Antibody mutations against an Amycolatopsis transcriptional regulator

A tryptophan on a helix, with charged and polar side chains nearby, was the most distinctive residue of this binding site. The target was an Amycolatopsis transcriptional regulator with an XRE-family helix-turn-helix domain, and the binder was an antibody Fv, numbered sequentially along each chain. All structures and outcomes came from prediction and may not reflect real binding.

Target: MHEATPELGAALRAARKNAHWGVRELARRVGVHPAVISSWELGHRTPKPLDVAGILGALGVVGEQRQWILRMALTADLDRSLPGG

Starting design: VH: EVQLQESGPSLVKPSQTLSLTCSVTGDSITNFPRSWIRKFPGNKLEYMGYISASGSTIYHPSLKSRISITRDTSKNQYYLQLNSVTTEDTATYYCARPPYYYWGQGTSVTVSS VL: DIVLTQSPATLSVTPGDSVSLSCRASQSVKNILHWYQQKSHESPRLLIKYDSTLESGIPSRFSGSGSGTDFTLSINSVETEDFGMYFCQQSRPRLATFGGGTKLEIK

Co-folded model of the target and the binder:
Amino acid sequence: MHEATPELGAALRAARKNAHWGVRELARRVGVHPAVISSWELGHRTPKPLDVAGILGALGVVGEQRQWILRMALTADLDRSLPGG
Amino acid sequence: EVQLQESGPSLVKPSQTLSLTCSVTGDSITNFPRSWIRKFPGNKLEYMGYISASGSTIYHPSLKSRISITRDTSKNQYYLQLNSVTTEDTATYYCARPPYYYWGQGTSVTVSS
Amino acid sequence: DIVLTQSPATLSVTPGDSVSLSCRASQSVKNILHWYQQKSHESPRLLIKYDSTLESGIPSRFSGSGSGTDFTLSINSVETEDFGMYFCQQSRPRLATFGGGTKLEIK
């Protein structure tokens, strides 16, 4: 659902802050412009599941938290990808 | 082991503010959203709202004029304030970790004169 | 709000019976429907998450199935410890809702 995008962004931002990483450091690690990280975290854009997996790997997010965030990403991607809306 | 424990008064007078604390151990409260849920007499459950992992809040529309959810990350605690209570706010209050909930043990609150 | 309607409100059975509890949603909650058990004076206990995934530590006699708006919790061969309230919950981000519950009681 598109309504999942702000919650996904909030979870990614919290994970980054808990790991004590800056936006620029994370952007370099995952290979995107820092503005893209900020846009994902604020819910202005929805990251693809592979982008989310890369972020979580870089930040060391494992276990139930990783599963929860990935499920949000997969749900958001499936809704965006479905024909007719 | 993650554990959530509610604390606060068991009796509150009408028109006062109900204030509850959820103490969390075994997990940082910034890893997940943190919710408040209540169960009325008659076993109906009501989702009240949450504070997101990043600290923003979402409240049920029926409560948003009276509810505040806050947190203190240094104490690993989060809080419920419900203003202007009436007897209809009598319930067991739970703190819980969404999206599928792991629940505290609950605290019974009676609103009575 | 997404309304979750549980039926029946009360289900009376003998230990050993197999039963099905229904949860119907006013709009699709596929992949975000969860089931809980609550016994008297206890906190809700997660049984099934994400429509059909059995929570760790929950007996295999519990199972969940569903098709987006119509969901079923099945208990194969009810045991005496299974009596209590059962709730469905949808976890759409920002505003979760609960069903009204089904009471499973001894006949």
């Amino acid at each position: 659902m598109h309504e999942a995008t702000p919650e996904l962004g909030a979870a990614l931002r919290a994970a980054r802050k808990n790991a004590h990483w800056g936006v620029r450091e994370l952007a370099r690690r995952v290979g995107v412009h820092p503005a893209v990280i900020s846009s994902w975290e604020l819910g202005h854009r929805t990251p693809k599941p592979l982008d989310v997996a890369g972020i979580l790997g870089a930040l060391g997010v494992v276990g139930e938290q990783r599963q929860w965030i990935l499920r949000m990403a997969l749900t958001a991607d499936l809704d965006r990808s479905l024909p007719g809306g | 082991e993650v554990q959530l424990q509610e604390s606060g008064p068991s009796l509150v007078k009408p028109s006062q503010t109900l204030s509850l604390t959820c103490s969390v151990t075994g997990d940082s409260i910034t890893n997940f959203p943190r919710s408040w849920i209540r169960k009325f007499p008659g076993n109906k459950l009501e989702y009240m709202g949450y504070i997101s992992a990043s600290g923003s809040t979402i409240y049920h529309p029926s409560l948003k004029s009276r509810i505040s959810i806050t947190r203190d990350t240094s104490k690993n605690q989060y809080y419920l304030q419900l203003n202007s209570v009436t007897t209809e706010d009598t319930a067991t209050y739970y703190c819980a970790r969404p999206p599928y909930y792991y629940w505290g043990q609950g605290t019974s609150v009676t609103v009575s004169s | 709000d997404i309304v979750l309607t549980q039926s029946p409100a009360t289900l009376s059975v003998t230990p050993g019976d197999s039963v099905s509890l229904s949860c119907r949603a006013s709009q699709s909650v596929k992949n975000i429907l969860h089931w809980y058990q609550q016994k008297s004076h206890e906190s809700p206990r997660l049984l099934i998450k994400y429509d059909s995934t059995l929570e760790s530590g929950i007996p295999s006699r519990f199972s969940g199935s569903g098709s987006g708006t119509d969901f079923t919790l099945s208990i194969n061969s009810v045991e005496t410890e299974d009596f209590g309230m059962y709730f469905c919950q949808q976890s759409r981000p920002r505003l979760a809702t609960f069903g009204g519950g089904t009471k499973l009681e001894i006949k």

Binder residues are labelled heavy or light. Initially, heavy Phe32, Pro33 and Pro99 lay against the target's Trp68, heavy Arg97 paired with target Glu64, and light Tyr50 rested on target Arg71. Each mutant was made from the running best and compared with it.

Heavy serine 54 to leucine, with light proline 93 to glutamine, made the antibody bind better in prediction. In CDR-H2, serine had touched only target Ala10, whereas leucine also reached Arg13 and Ala14, plausibly because alanines and an arginine's stem offer a nonpolar surface. Light residue 93 moved from target Ala4 and Glu7 to Glu3, and light Lys30 gained a salt bridge to target Asp79. Both mutations were kept.

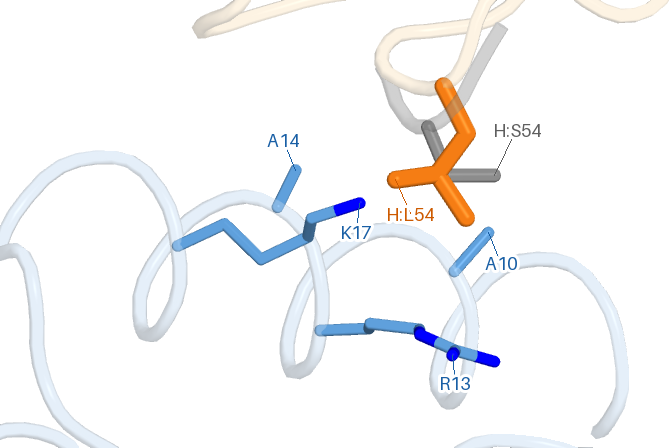
Heavy serine 54 to leucine beside Ala10, Arg13, Ala14 and Lys17, with the old side chain gray, the new orange and target residues blue. Each close-up shows one of several predicted models, with close polar atoms joined by dashes; the text follows the consensus of the predictions, so the two can differ.

In this binder, light threonine 53 to glutamate and light serine 91 to threonine boosted predicted binding. Threonine 53, in CDR-L2, had only grazed target Arg71, but glutamate formed a salt bridge with it. Light residue 91 made no steady contact in either form, so the charge pair was the likelier cause. Both were carried forward.

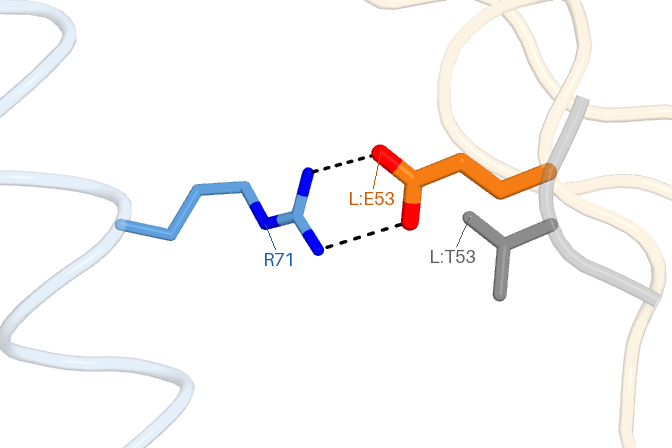
Light threonine 53 to glutamate beside target Arg71.

With heavy leucine 54 to histidine and light arginine 92 to histidine, the modelled bond with the target was weaker. Heavy His54 lost target Ala14. Light Arg92 in CDR-L3, originally paired with target Glu3, had by now bridged to Asp79, which the shorter, mostly neutral histidine only brushed. Neither mutation was kept.

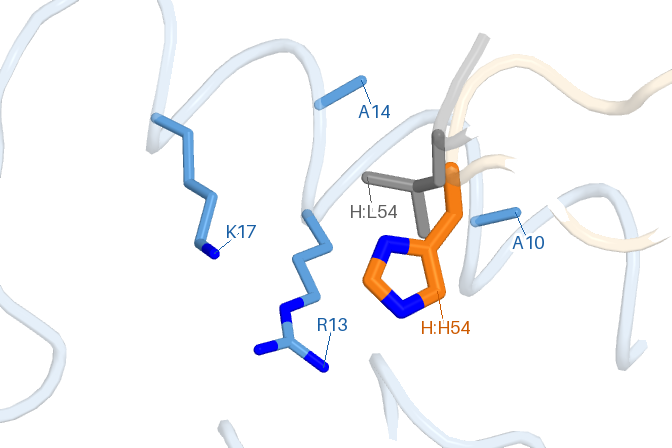
Heavy leucine 54 to histidine beside target Ala10, Arg13, Ala14 and Lys17.

Once light tyrosine 50 to histidine and light arginine 92 to asparagine were made, the expected grip was looser. Histidine still lay against target Arg71, but asparagine gave up the Asp79 bridge, and light Arg94 lost its bridge to target Glu7. The missing charge pairs probably mattered, and the mutant was dropped.

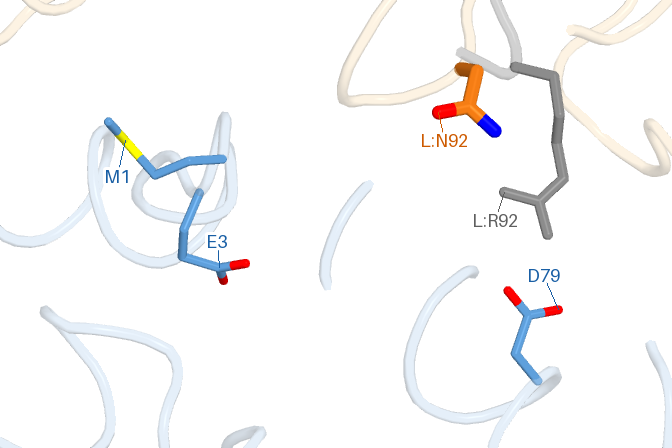
Light arginine 92 to asparagine with target Met1, Glu3 and Asp79.

Heavy phenylalanine 32 to arginine, with light glutamate 53 to lysine, made predicted binding worse. In CDR-H1, phenylalanine had touched target Glu64, Gln65 and Trp68. Arginine kept the latter two and bridged to Glu64, but heavy Tyr102 lost its hold on that glutamate. Light Lys53 put a positive charge beside target Arg71, presumably turning attraction into repulsion. Both were discarded.

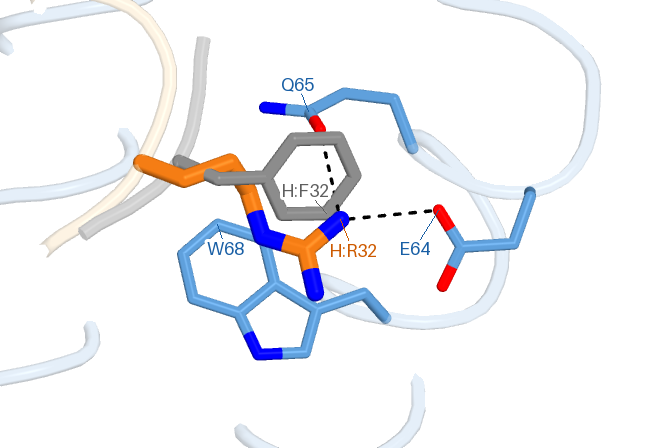
Heavy phenylalanine 32 to arginine beside target Glu64, Gln65 and Trp68.

Heavy phenylalanine 32 to glycine and light arginine 92 to asparagine sharply reduced predicted binding, and were rejected. The complex could not be placed reliably, leaving no contacts to interpret. The same asparagine had appeared in a milder loss, which cast suspicion on glycine, a flexible residue with no side chain to offer target Trp68.

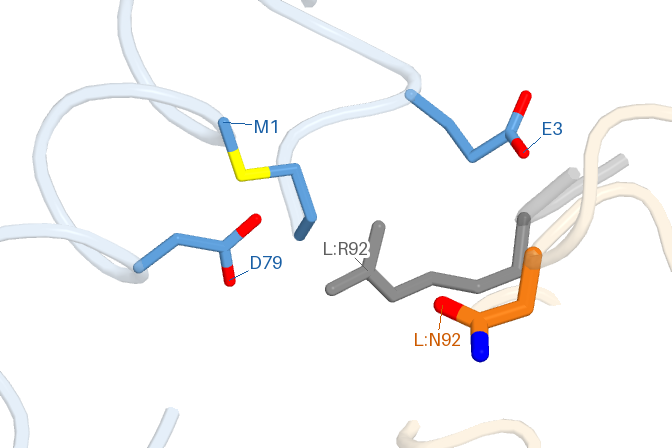
Light arginine 92 to asparagine, laid onto the earlier design's pose, with target Met1, Glu3 and Asp79.

In the mutant combining heavy tyrosine 101 to glycine with light lysine 30 to arginine, the computed bond was stronger. Glycine gave up the tyrosine's contact with target Glu64. In CDR-L1, arginine kept lysine's bridge to target Asp79, lay against Leu78 and Gly85, and hydrogen-bonded to the backbone of Leu78, Leu82 and Gly85. Its broad guanidinium group may have suited this stretch of backbone. This became the running best.

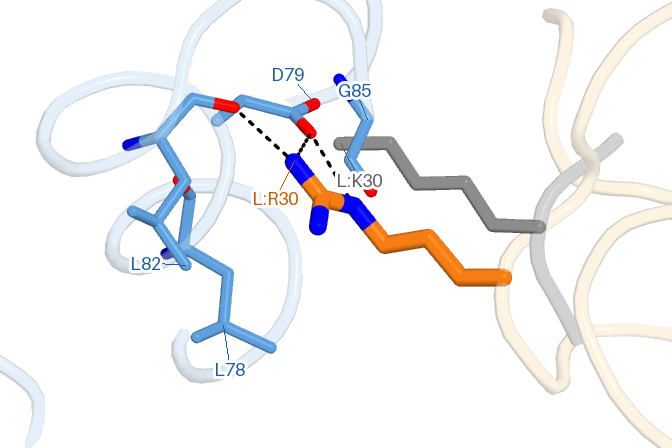
Light lysine 30 to arginine among target Leu78, Asp79, Leu82 and Gly85.

Once heavy serine 52 to asparagine and heavy tyrosine 102 to proline were made, the predicted grip was tighter. Asparagine only skimmed target Glu7 and Ala10, where serine had made no steady contact, and proline lost the tyrosine's hydrogen bond to Glu64. In CDR-H3, contact with target Trp68 passed from heavy Pro98 to Pro99. These contacts did not explain the gain. Both mutations were retained.

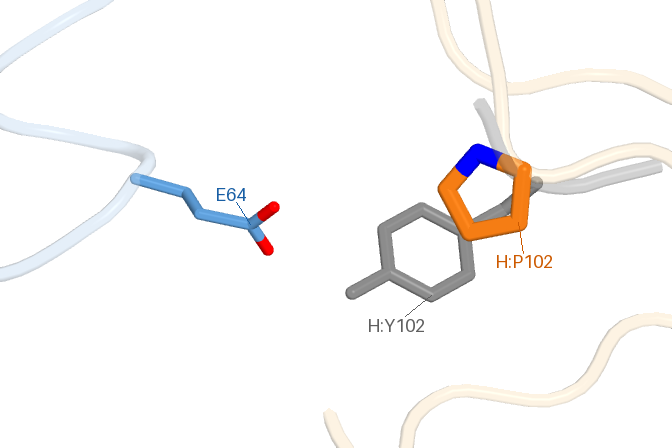
Heavy tyrosine 102 to proline near target Glu64.

Heavy tyrosine 50 to glutamine, with light tyrosine 50 to phenylalanine, left predicted binding about the same. Glutamine lost the hydrogen bond to target Glu7 and hardly reached it, while phenylalanine still rested on Arg71. Neither hydroxyl seemed essential, and the running best stood.

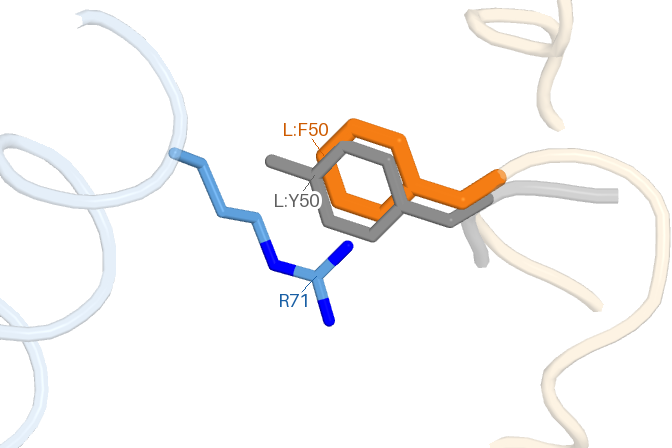
Light tyrosine 50 to phenylalanine beside target Arg71.

Heavy phenylalanine 32 to tyrosine and heavy leucine 54 to glutamate reduced modelled binding. Tyrosine hydrogen-bonded to the target's Gln65 backbone but left Glu64. Glutamate bridged to target Arg13 and Lys17 but left Ala14, and light Arg30 lost its backbone hydrogen bonds. Exposed salt bridges compete with water and may have repaid little. The pair was dropped.

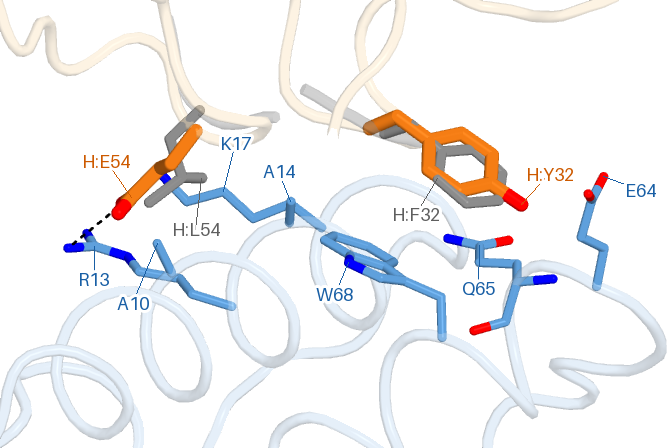
Heavy leucine 54 to glutamate and phenylalanine 32 to tyrosine, with target residues including Arg13, Lys17, Gln65 and Trp68.

With heavy phenylalanine 32 to serine and light isoleucine 32 to leucine, the expected bond was about as strong as before. Serine touched only target Trp68, leucine kept isoleucine's contact with Thr75, and light Arg92 gained a hydrogen bond to the target's Pro83 backbone. The heavy ring thus appeared dispensable, at least in this pairing. The running best was unchanged.

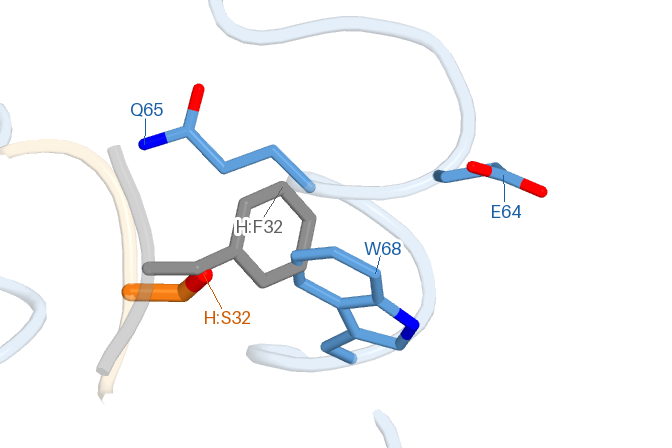
Heavy phenylalanine 32 to serine beside target Glu64, Gln65 and Trp68.

Once heavy leucine 54 to tyrosine and light arginine 92 to isoleucine were made, the predicted grip was far looser. Tyrosine hydrogen-bonded to target Arg13 and touched Lys17 but abandoned Ala10 and Ala14, perhaps being too bulky there. Isoleucine could not bridge to target Asp79, and light Arg30 lost its backbone hydrogen bonds. Neither mutation survived.

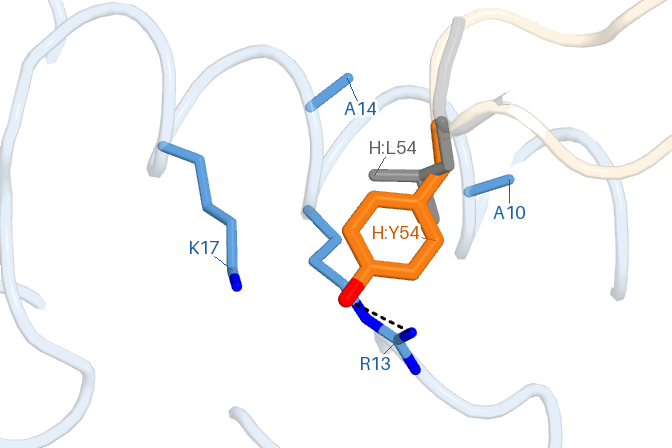
Heavy leucine 54 to tyrosine beside target Ala10, Arg13, Ala14 and Lys17.

Heavy phenylalanine 32 to glutamate, with heavy leucine 54 to asparagine, made computed binding far worse. No dependable arrangement emerged, so repulsion from target Glu64 and lost nonpolar contact near Ala14 remained guesses. Both were rejected.

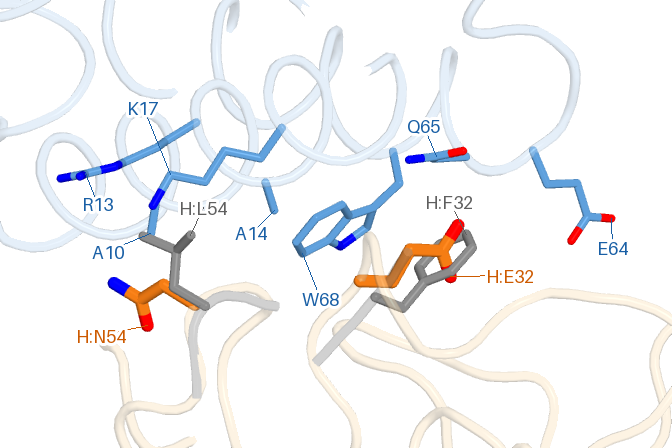
Heavy leucine 54 to asparagine and phenylalanine 32 to glutamate, with target residues including Ala10, Ala14, Glu64 and Trp68.

Heavy phenylalanine 32 to lysine and heavy leucine 54 to glutamine reduced predicted binding. Lysine stayed against target Gln65 and Trp68 but lost Glu64 despite its opposite charge, and glutamine lost Ala14. Heavy Thr30 also gave up its hydrogen bonds to target Asn18, which new bonds elsewhere apparently did not offset. The mutant was set aside.

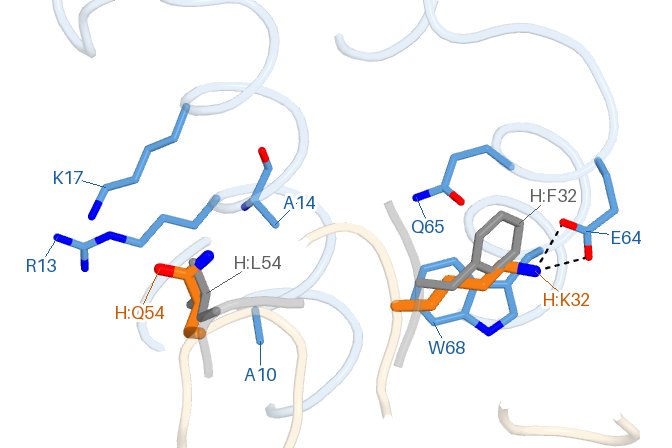
Heavy leucine 54 to glutamine and phenylalanine 32 to lysine, with target residues including Arg13, Ala14, Gln65 and Trp68.

With heavy asparagine 31 to threonine and light arginine 30 to threonine, the modelled bond was about as strong as in the running best. Heavy Thr31 kept target Gln65 but lost the hydrogen bond to Asn18, and light Thr30 shed all the arginine's steady contacts. Heavy Asn52 gained a hydrogen bond to target Glu7, but the contacts did not explain so little change. Neither mutation was adopted.

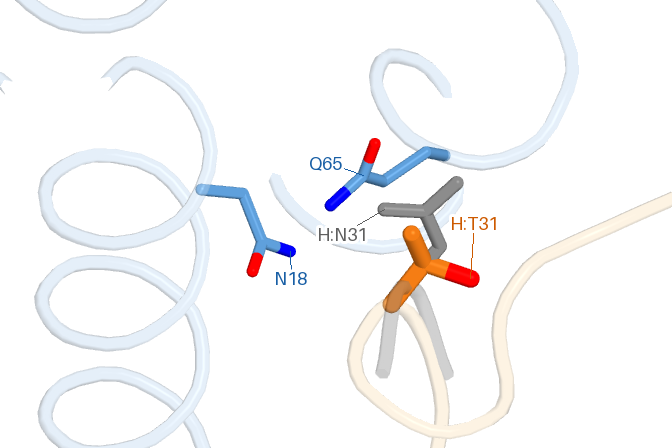
Heavy asparagine 31 to threonine beside target Asn18 and Gln65.

The overall best was the eighth mutant, predicted to bind far better than the start, with a confidently modelled interface. It had acquired heavy Asn52, Leu54, Gly101 and Pro102, and light Arg30, Glu53, Thr91 and Gln93.

Final design: VH: EVQLQESGPSLVKPSQTLSLTCSVTGDSITNFPRSWIRKFPGNKLEYMGYINALGSTIYHPSLKSRISITRDTSKNQYYLQLNSVTTEDTATYYCARPPYGPWGQGTSVTVSS VL: DIVLTQSPATLSVTPGDSVSLSCRASQSVRNILHWYQQKSHESPRLLIKYDSELESGIPSRFSGSGSGTDFTLSINSVETEDFGMYFCQQTRQRLATFGGGTKLEIK

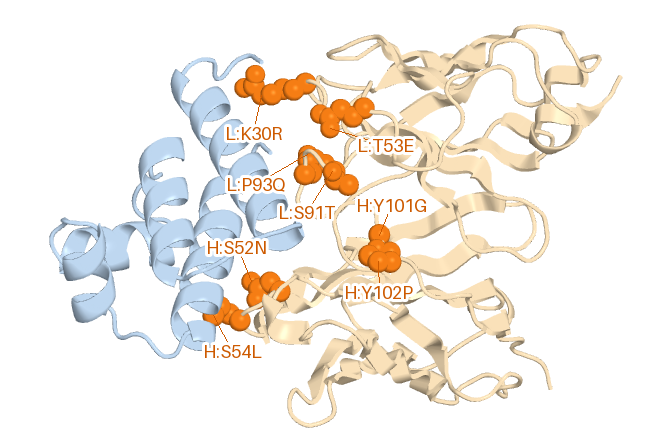
The final complex, target pale blue and binder pale orange, with side chains that differ from the start as orange spheres.

The predictions favored leucine at heavy 54 against target Ala10, Arg13 and Ala14, glutamate at light 53 opposite Arg71, and arginine at light 92 opposite Asp79. Heavy Phe32, Pro33 and Pro99 covered target Trp68, heavy Arg97 paired with Glu64, and heavy Thr30 and Asn31 hydrogen-bonded to Asn18. Arginine at light 30 arrived with a gain but proved replaceable, as did heavy Phe32 by serine. Since mutations always came in pairs, individual credit remained an inference. On that footing, the predictions advised against polar or aromatic replacements for heavy Leu54, glycine or a charge at heavy 32, a positive charge at light 53, and giving up the arginine at light 92.